The target was a DUF2777 domain-containing protein: MKTYQTLSLHDYVNNRGITYQNEYDKGQLTIGGASLPAELIMNVQDPMIEGIPFQFIYQDQGDNIELEGQSLRFPPLEAEALHVVGCSSNGNLYEEISLLREGNVVCETRLSLTDVIEREPAFHDRAAYAFDYIHTVSGINHHLTSNLWLDSLTFSQKVVFDEIRFQDNPFMHIFAMTIQQSDH

The starting minibinder was: MSLKEKYSKEELEQMEQTMDNIFKIAERRKDDDTVEELKKFYFPEMSDEEKEELYSLFFKKYEKKKEEQ

Backbone model:
């Protein structure tokens, strides 16, 4: 039996990528101001994707992390995998991420996320949420489908870390992260 | 005013990347109407004339990059 620990992104969200229908024009997931339907994400109690639990955030500072080269810091975590829900805009994109312990890099891995408007995964990621429309500044566009993607970053050995460091890539967005721990 | 006069080099490079992505998506979907829809999606504040200039400015560059692969 696998155990999971959801990570709180409350202190780190910096972008509005999901919007309720009455605020459809208030997002900035893409450079054009698009966003995903918040009702379909935030109204799910105890969300799970492929049996993996996630914690989604919706607050004044935002609902996702736009990658700006920042670090996320946590009490020490032991993990055999890191599961990331997110998407890219302006292409199918990937970036190196670093896991650190007490300031030393202990793991470097790759986060790969398919474009929010793609219909099929471009990497080894897979659809976490699929929508038949997307919010835009000019209205709700029912001619485009949209997706949040799940990328699972599996480590060859357990990693203990207290920091995740990102590259500066404003086209990549993280909505939730969950670590997978050993079965015990 | 042309896009080259209105926008910085960095902004134009970002627009080129966006247009390259749009062209790739349209090719995968085999649907030229996708280009127009995605231009509206990514550049909703641009005029119709500016969106047409995006196509004119970057389509030949995209085709040339594709042929060199």
């Amino acid at each position: 039996m696998k155990t999971y620990q959801t990570l709180s992104l409350h202190d780190y969200v910096n972008n509005r990528g999901i919007t309720y229908q009455n605020e459809y024009d208030k997002g900035q997931l893409t450079i054009g101001g698009a966003s995903l339907p918040a009702e379909l994400i935030m109204n799910v109690q105890d969300p799970m994707i492929e049996g993996i639990p996630f914690q989604f955030i919706y607050q004044d500072q935002g609902d996702n992390i736009e990658l700006e080269g920042q670090s996320l810091r946590f009490p020490p975590l032991e993990a055999e995998a890191l599961h990331v829900v997110g998407c890219s805009s302006n292409g199918n994109l990937y970036e190196e991420i670093s896991l650190l312990r007490e300031g030393n890099v202990v793991c470097e891995t790759r986060l790969s996320l398919t474009d929010v408007i793609e219909r099929e995964p471009a990497f080894h990621d897979r659809a976490a949420y699929a929508f038949d429309y997307i919010h835009t500044v000019s209205g709700i566009n029912h001619h485009l489908t949209s997706n949040l993607w799940l990328d699972s970053l599996t480590f060859s050995q357990k990693v203990v870390f207290d920091e995740i460091r990102f590259q500066d890539n404003p086209f990549m967005h993280i909505f939730a992260m969950t670590i997978q721990q050993s079965d015990h | 005013m042309s896009l080259k006069e209105k926008y910085s080099k960095e902004e134009l490079e970002q627009m080129e990347q966006t247009m390259d992505n749009i062209f790739k998506i349209a090719e995968r979907r085999k649907d030229d109407d996708t280009v127009e829809e995605l231009k509206k999606f990514y550049f909703p504040e641009m005029s119709d004339e500016e969106k047409e200039e995006l196509y004119s400015l970057f389509f030949k560059k995209y085709e040339k990059k594709k042929e060199e692969q």

All structures and binding effects described here were computed, not measured in the laboratory.

Trial 1 set E37D against the starting design, our initial baseline, and predicted binding favored the baseline. On binder helix 2, Glu37 had rested against the target's Leu144. Aspartate keeps the charge but may have been too short to reach, although the variant could not be placed reliably enough to check.

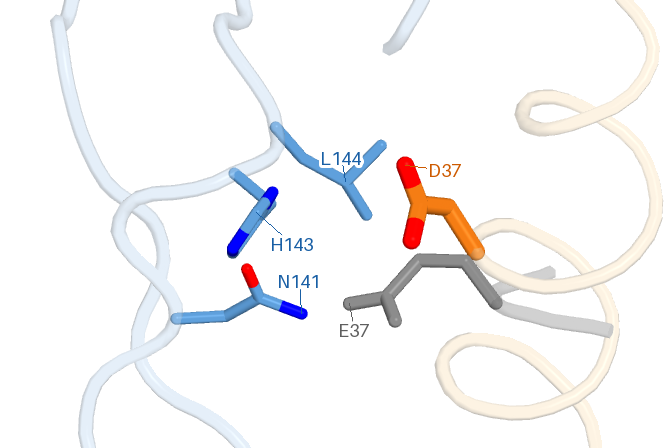
E37D beside target Asn141, His143 and Leu144, with the old side chain gray, the new one orange and target residues blue. Only one of the repeated predictions is pictured each time, with dashes for its possible hydrogen bonds; only those that persist from model to model count as bonds in the text.

In trial 2, Q17S/F41W decreased predicted affinity. The binder's Gln17, on helix 1, had only grazed target Asn90, whereas its Phe41, on helix 2, had nestled among target Thr30, Ala34, Ile117, Ile134, Thr136 and Leu144. An indole may have been too bulky for that largely nonpolar pocket, but no dependable complex emerged and neither mutation was isolated.

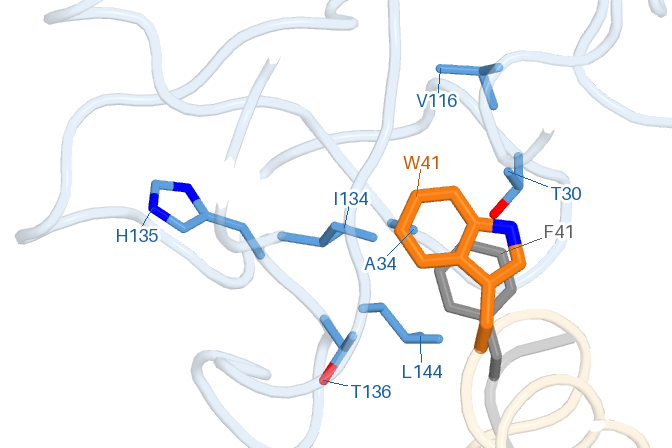
F41W among target Thr30, Ala34, Ile134, Thr136 and Leu144.

The Q14I variant of trial 3 was predicted to engage the target far more strongly, and became the baseline. Like the glutamine before it, Ile14 on helix 1 lay against target Phe171, presumably giving the ring a better hydrophobic partner than a polar amide had. The binder's loop residue Phe43 also gained contact with target Ile31.

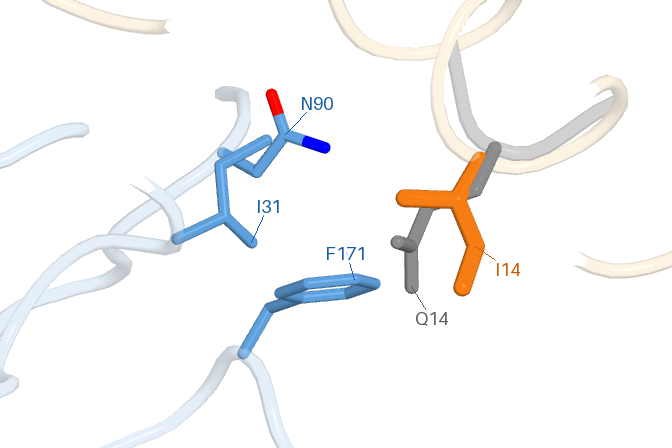
Q14I with target Ile31, Asn90 and Phe171.

What I25V/T34L did to predicted binding in trial 4 was improve it, and both mutations were carried forward. On helix 1, Ile25 had packed against target Ile117, while valine merely brushed Glu118. On helix 2, leucine just reached target Leu144, where Thr34 had lacked a steady partner. Binder Leu38 also lost contact with target Ile117, so the contacts did not readily explain the gain.

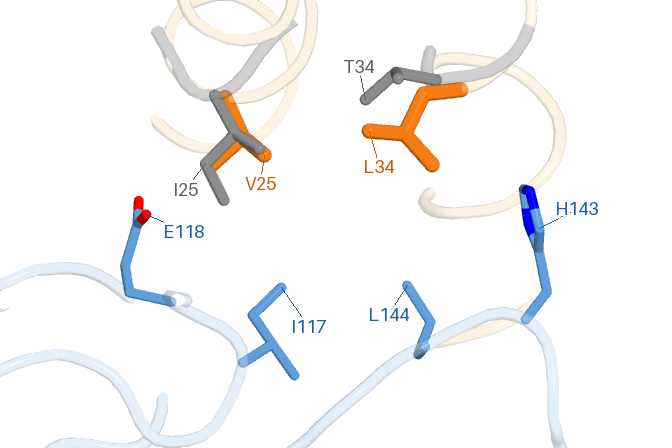
I25V/T34L near target Ile117, Glu118, His143 and Leu144.

Of the baseline and trial 5's N21F/E45F, the better predicted binder was the baseline, by far. Phenylalanine removed the helix 1 amide of Asn21, which had hydrogen-bonded to target Asp115, while the binder's loop residue Glu45 had made no lasting contact. With no credible placement for the variant, this trial could not apportion the loss.

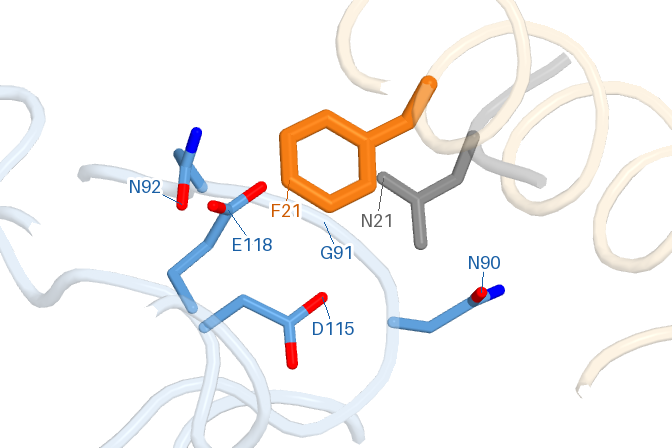
N21F, overlaid on the earlier pose, near target Asn90, Gly91 and Asp115.

With E37L/F41M, in trial 6, the complex was expected to be far less stable. Binder Glu37 had only skimmed target Asn141, His143 and Leu144, but Phe41 had filled the pocket. Exchanging its rigid ring for a flexible chain seemed the likelier cost, though the variant's position was uncertain.

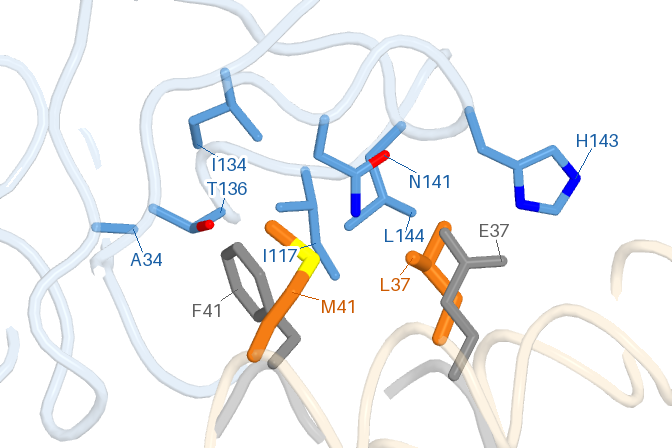
E37L/F41M, overlaid on the earlier pose, with target Ile117, Ile134, Asn141 and Leu144.

Trial 7 compared E45F alone with the baseline, which held a large predicted advantage. Where glutamate had no steady partner, the ring made only glancing contact with target Ile31. Trading a loop charge for a poorly buried aromatic was probably unfavorable, and could have accounted for trial 5.

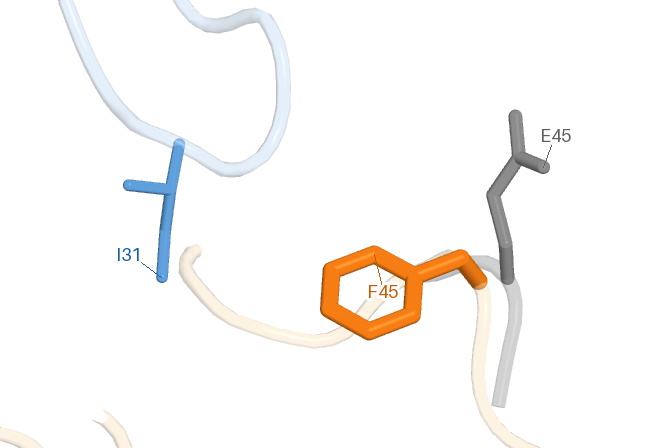
E45F beside target Ile31.

In trial 8, L38F/F41M sharply decreased computed affinity. On helix 2, Phe38 kept leucine's contact with target Leu144 and added Ile117. Met41 made a backbone hydrogen bond to target Thr30 but no longer reached Ile134 or Thr136, and the binder's Thr18 and Phe43 both let go of target Ile31. An incompletely filled pocket may have outweighed the additions.

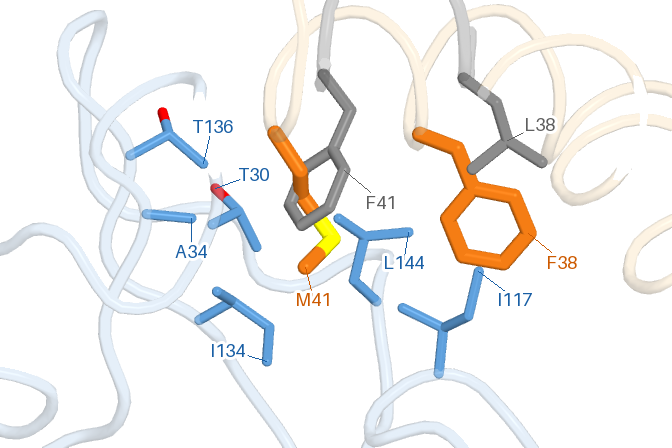
L38F/F41M among target Thr30, Ile117, Ile134, Thr136 and Leu144.

The Q17H/N21R/L34Y variant of trial 9 was modelled as engaging the target far less strongly than the baseline. The binder sat differently, with Arg21 forming salt bridges to target Glu66 and Asp168 in place of asparagine's hydrogen bond to Asp115. His17 lost the packing that Gln17 had by then made against target Phe171, and Tyr34 met target Leu93 instead of Leu144. The new ion pairs apparently could not repay the loss of the original arrangement.

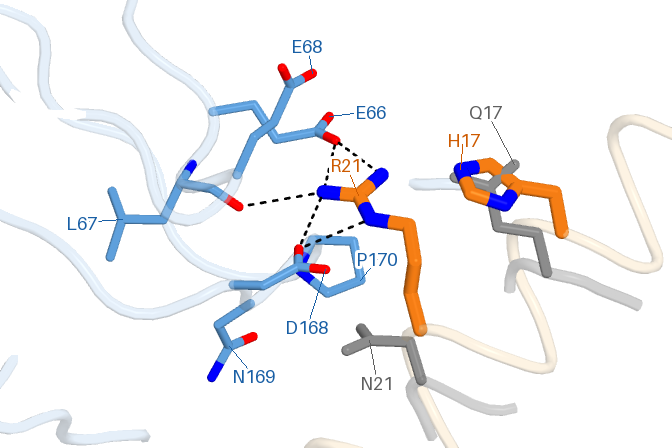
Q17H/N21R near target Glu66, Leu67, Asp168 and Pro170, with the old binder overlaid on the new pose.

The effect of Q17N in trial 10 was to reduce predicted binding. Gln17 had leaned on target Phe171, whereas asparagine, a methylene shorter, found no consistent partner, suggesting that reach mattered in this setting.

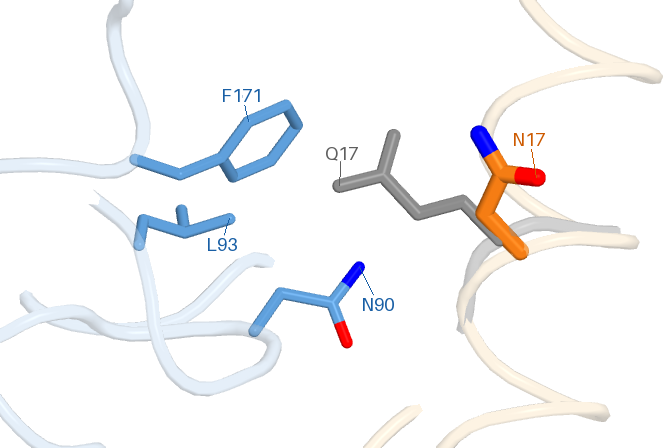
Q17N with target Asn90, Leu93 and Phe171.

Between trial 11's Q17I/R29K and the baseline, the baseline was much the better predicted binder. On helix 1, Arg29 had hydrogen-bonded to the backbone of target Ile117 and lain against Arg119 despite their like charges. Lysine only grazed target Glu118, and Ile17 exchanged target Phe171 for a faint touch on Asn90. The guanidinium may have supplied something charge alone could not, but either mutation could have contributed.

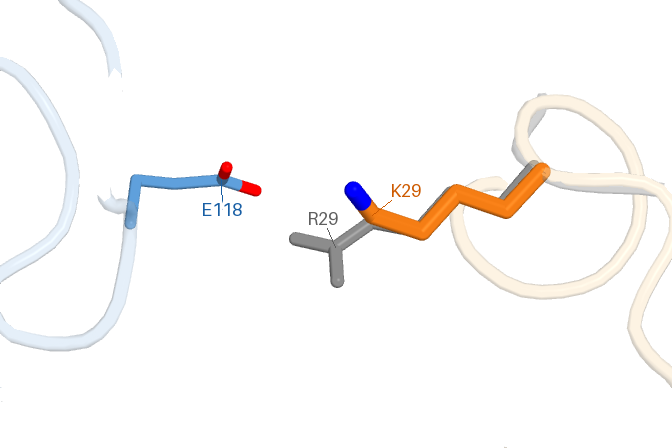
R29K near target Glu118, with the old binder overlaid on the new pose.

Once the binder acquired F41Q/F43I in trial 12, the predicted complex was far less stable. The mutations put a polar amide in place of the pocket-filling ring and removed the loop aromatic that had rested on target Ile31. Both plausibly cost hydrophobic packing, though there was no trustworthy pose to confirm it.

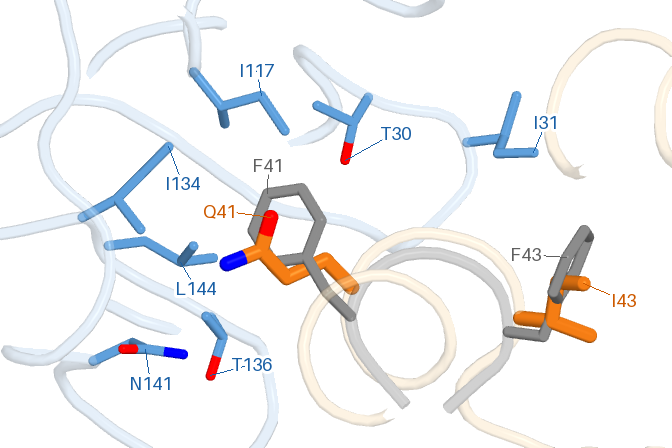
F41Q/F43I, overlaid on the earlier pose, with target Ile31, Ile117, Ile134 and Leu144.

Trial 13 set R28V/F41L/F43P against the baseline, and predicted binding heavily favored the baseline. Valine could not keep the salt bridge from Arg28, on helix 1, to target Glu118, leucine offered the pocket less bulk, and proline may have reshaped the binder's loop. No reliable arrangement was found, and these effects could not be separated.

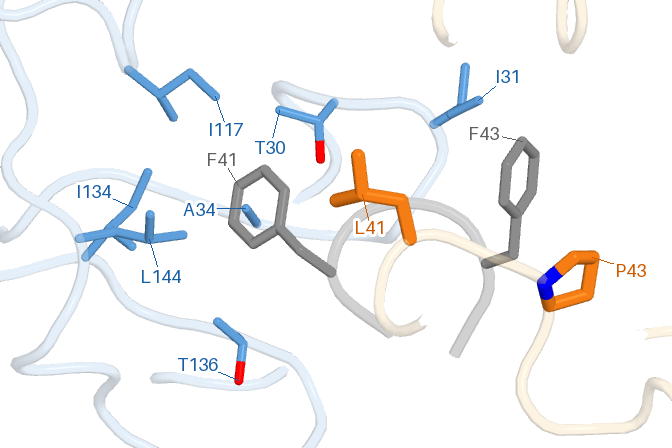
F41L/F43P, overlaid on the earlier pose, with target Ile31, Ala34, Ile117 and Ile134.

In trial 14, Q17N/K40D left predicted affinity essentially unaltered, and the baseline stayed. Asn17 gave up target Phe171 and scarcely met Asn90, while position 40 on helix 2 had no steady contact as either lysine or aspartate. Since Q17N alone had been unfavorable, K40D may have compensated, though the contacts did not show how.

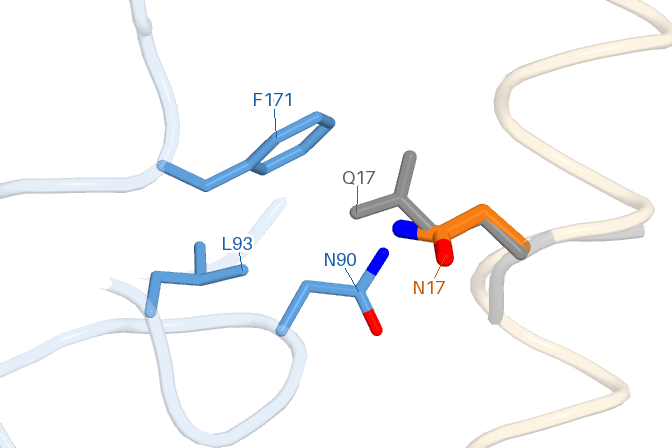
Q17N beside target Asn90, Leu93 and Phe171.

The N21F/K30E/K64E variant of trial 15 was predicted to engage the target more strongly, and became the baseline. Phe21 traded asparagine's hydrogen bond for packing across target Asn90, Gly91, Asp115, Ile117 and Glu118. Elsewhere, binder Gln17 gained a hydrogen bond to the backbone of target Asn90, Leu38 regained target Ile117, and Tyr42 bonded backbone to backbone with target Gly32. Binder positions 30, in a loop, and 64, on helix 3, made no stable contact before or after. The ring was thus the likeliest contributor, consistent with E45F having driven the loss in trial 5, but the charge reversals may also have helped.

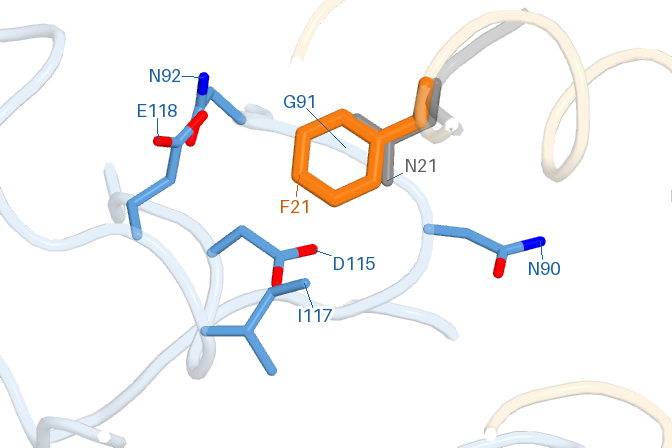
N21F among target Asn90, Gly91, Asp115, Ile117 and Glu118.

The best design overall carried Q14I/N21F/I25V/K30E/T34L/K64E and was predicted to bind far better than the starting design, with a confidently modelled interface: MSLKEKYSKEELEIMEQTMDFIFKVAERREDDDLVEELKKFYFPEMSDEEKEELYSLFFKKYEEKKEEQ

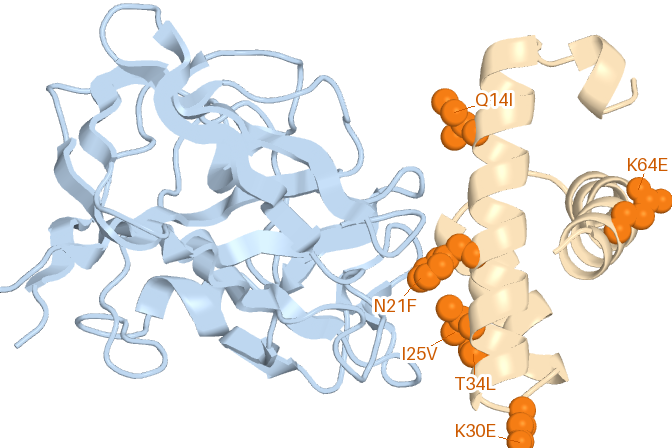
The final complex, with the target pale blue, the binder pale orange and the mutated side chains as orange spheres.

Taken together, the predictions favored a hydrophobic binder face built around Phe41, seated in the target pocket lined by Ala34, Ile117, Ile134 and Leu144. Every variant replacing that ring fared worse, although each carried other mutations too. The clearest single gain was isoleucine at binder position 14, against target Phe171. The favored design also placed Phe21 across target Gly91 and Ile117, Leu38 against target Ile117 and Leu144, and Phe43 on target Ile31.

Around that face, the predictions favored keeping long polar side chains: Gln17 by target Asn90, Glu37 by target Asn141 and Leu144, and, on less direct evidence, Arg28 at target Glu118 and Arg29 at the backbone of target Ile117. They argued against shortening binder residue 17 or 37 in isolation, putting phenylalanine at loop position 45, or gaining salt bridges at the expense of the established pose.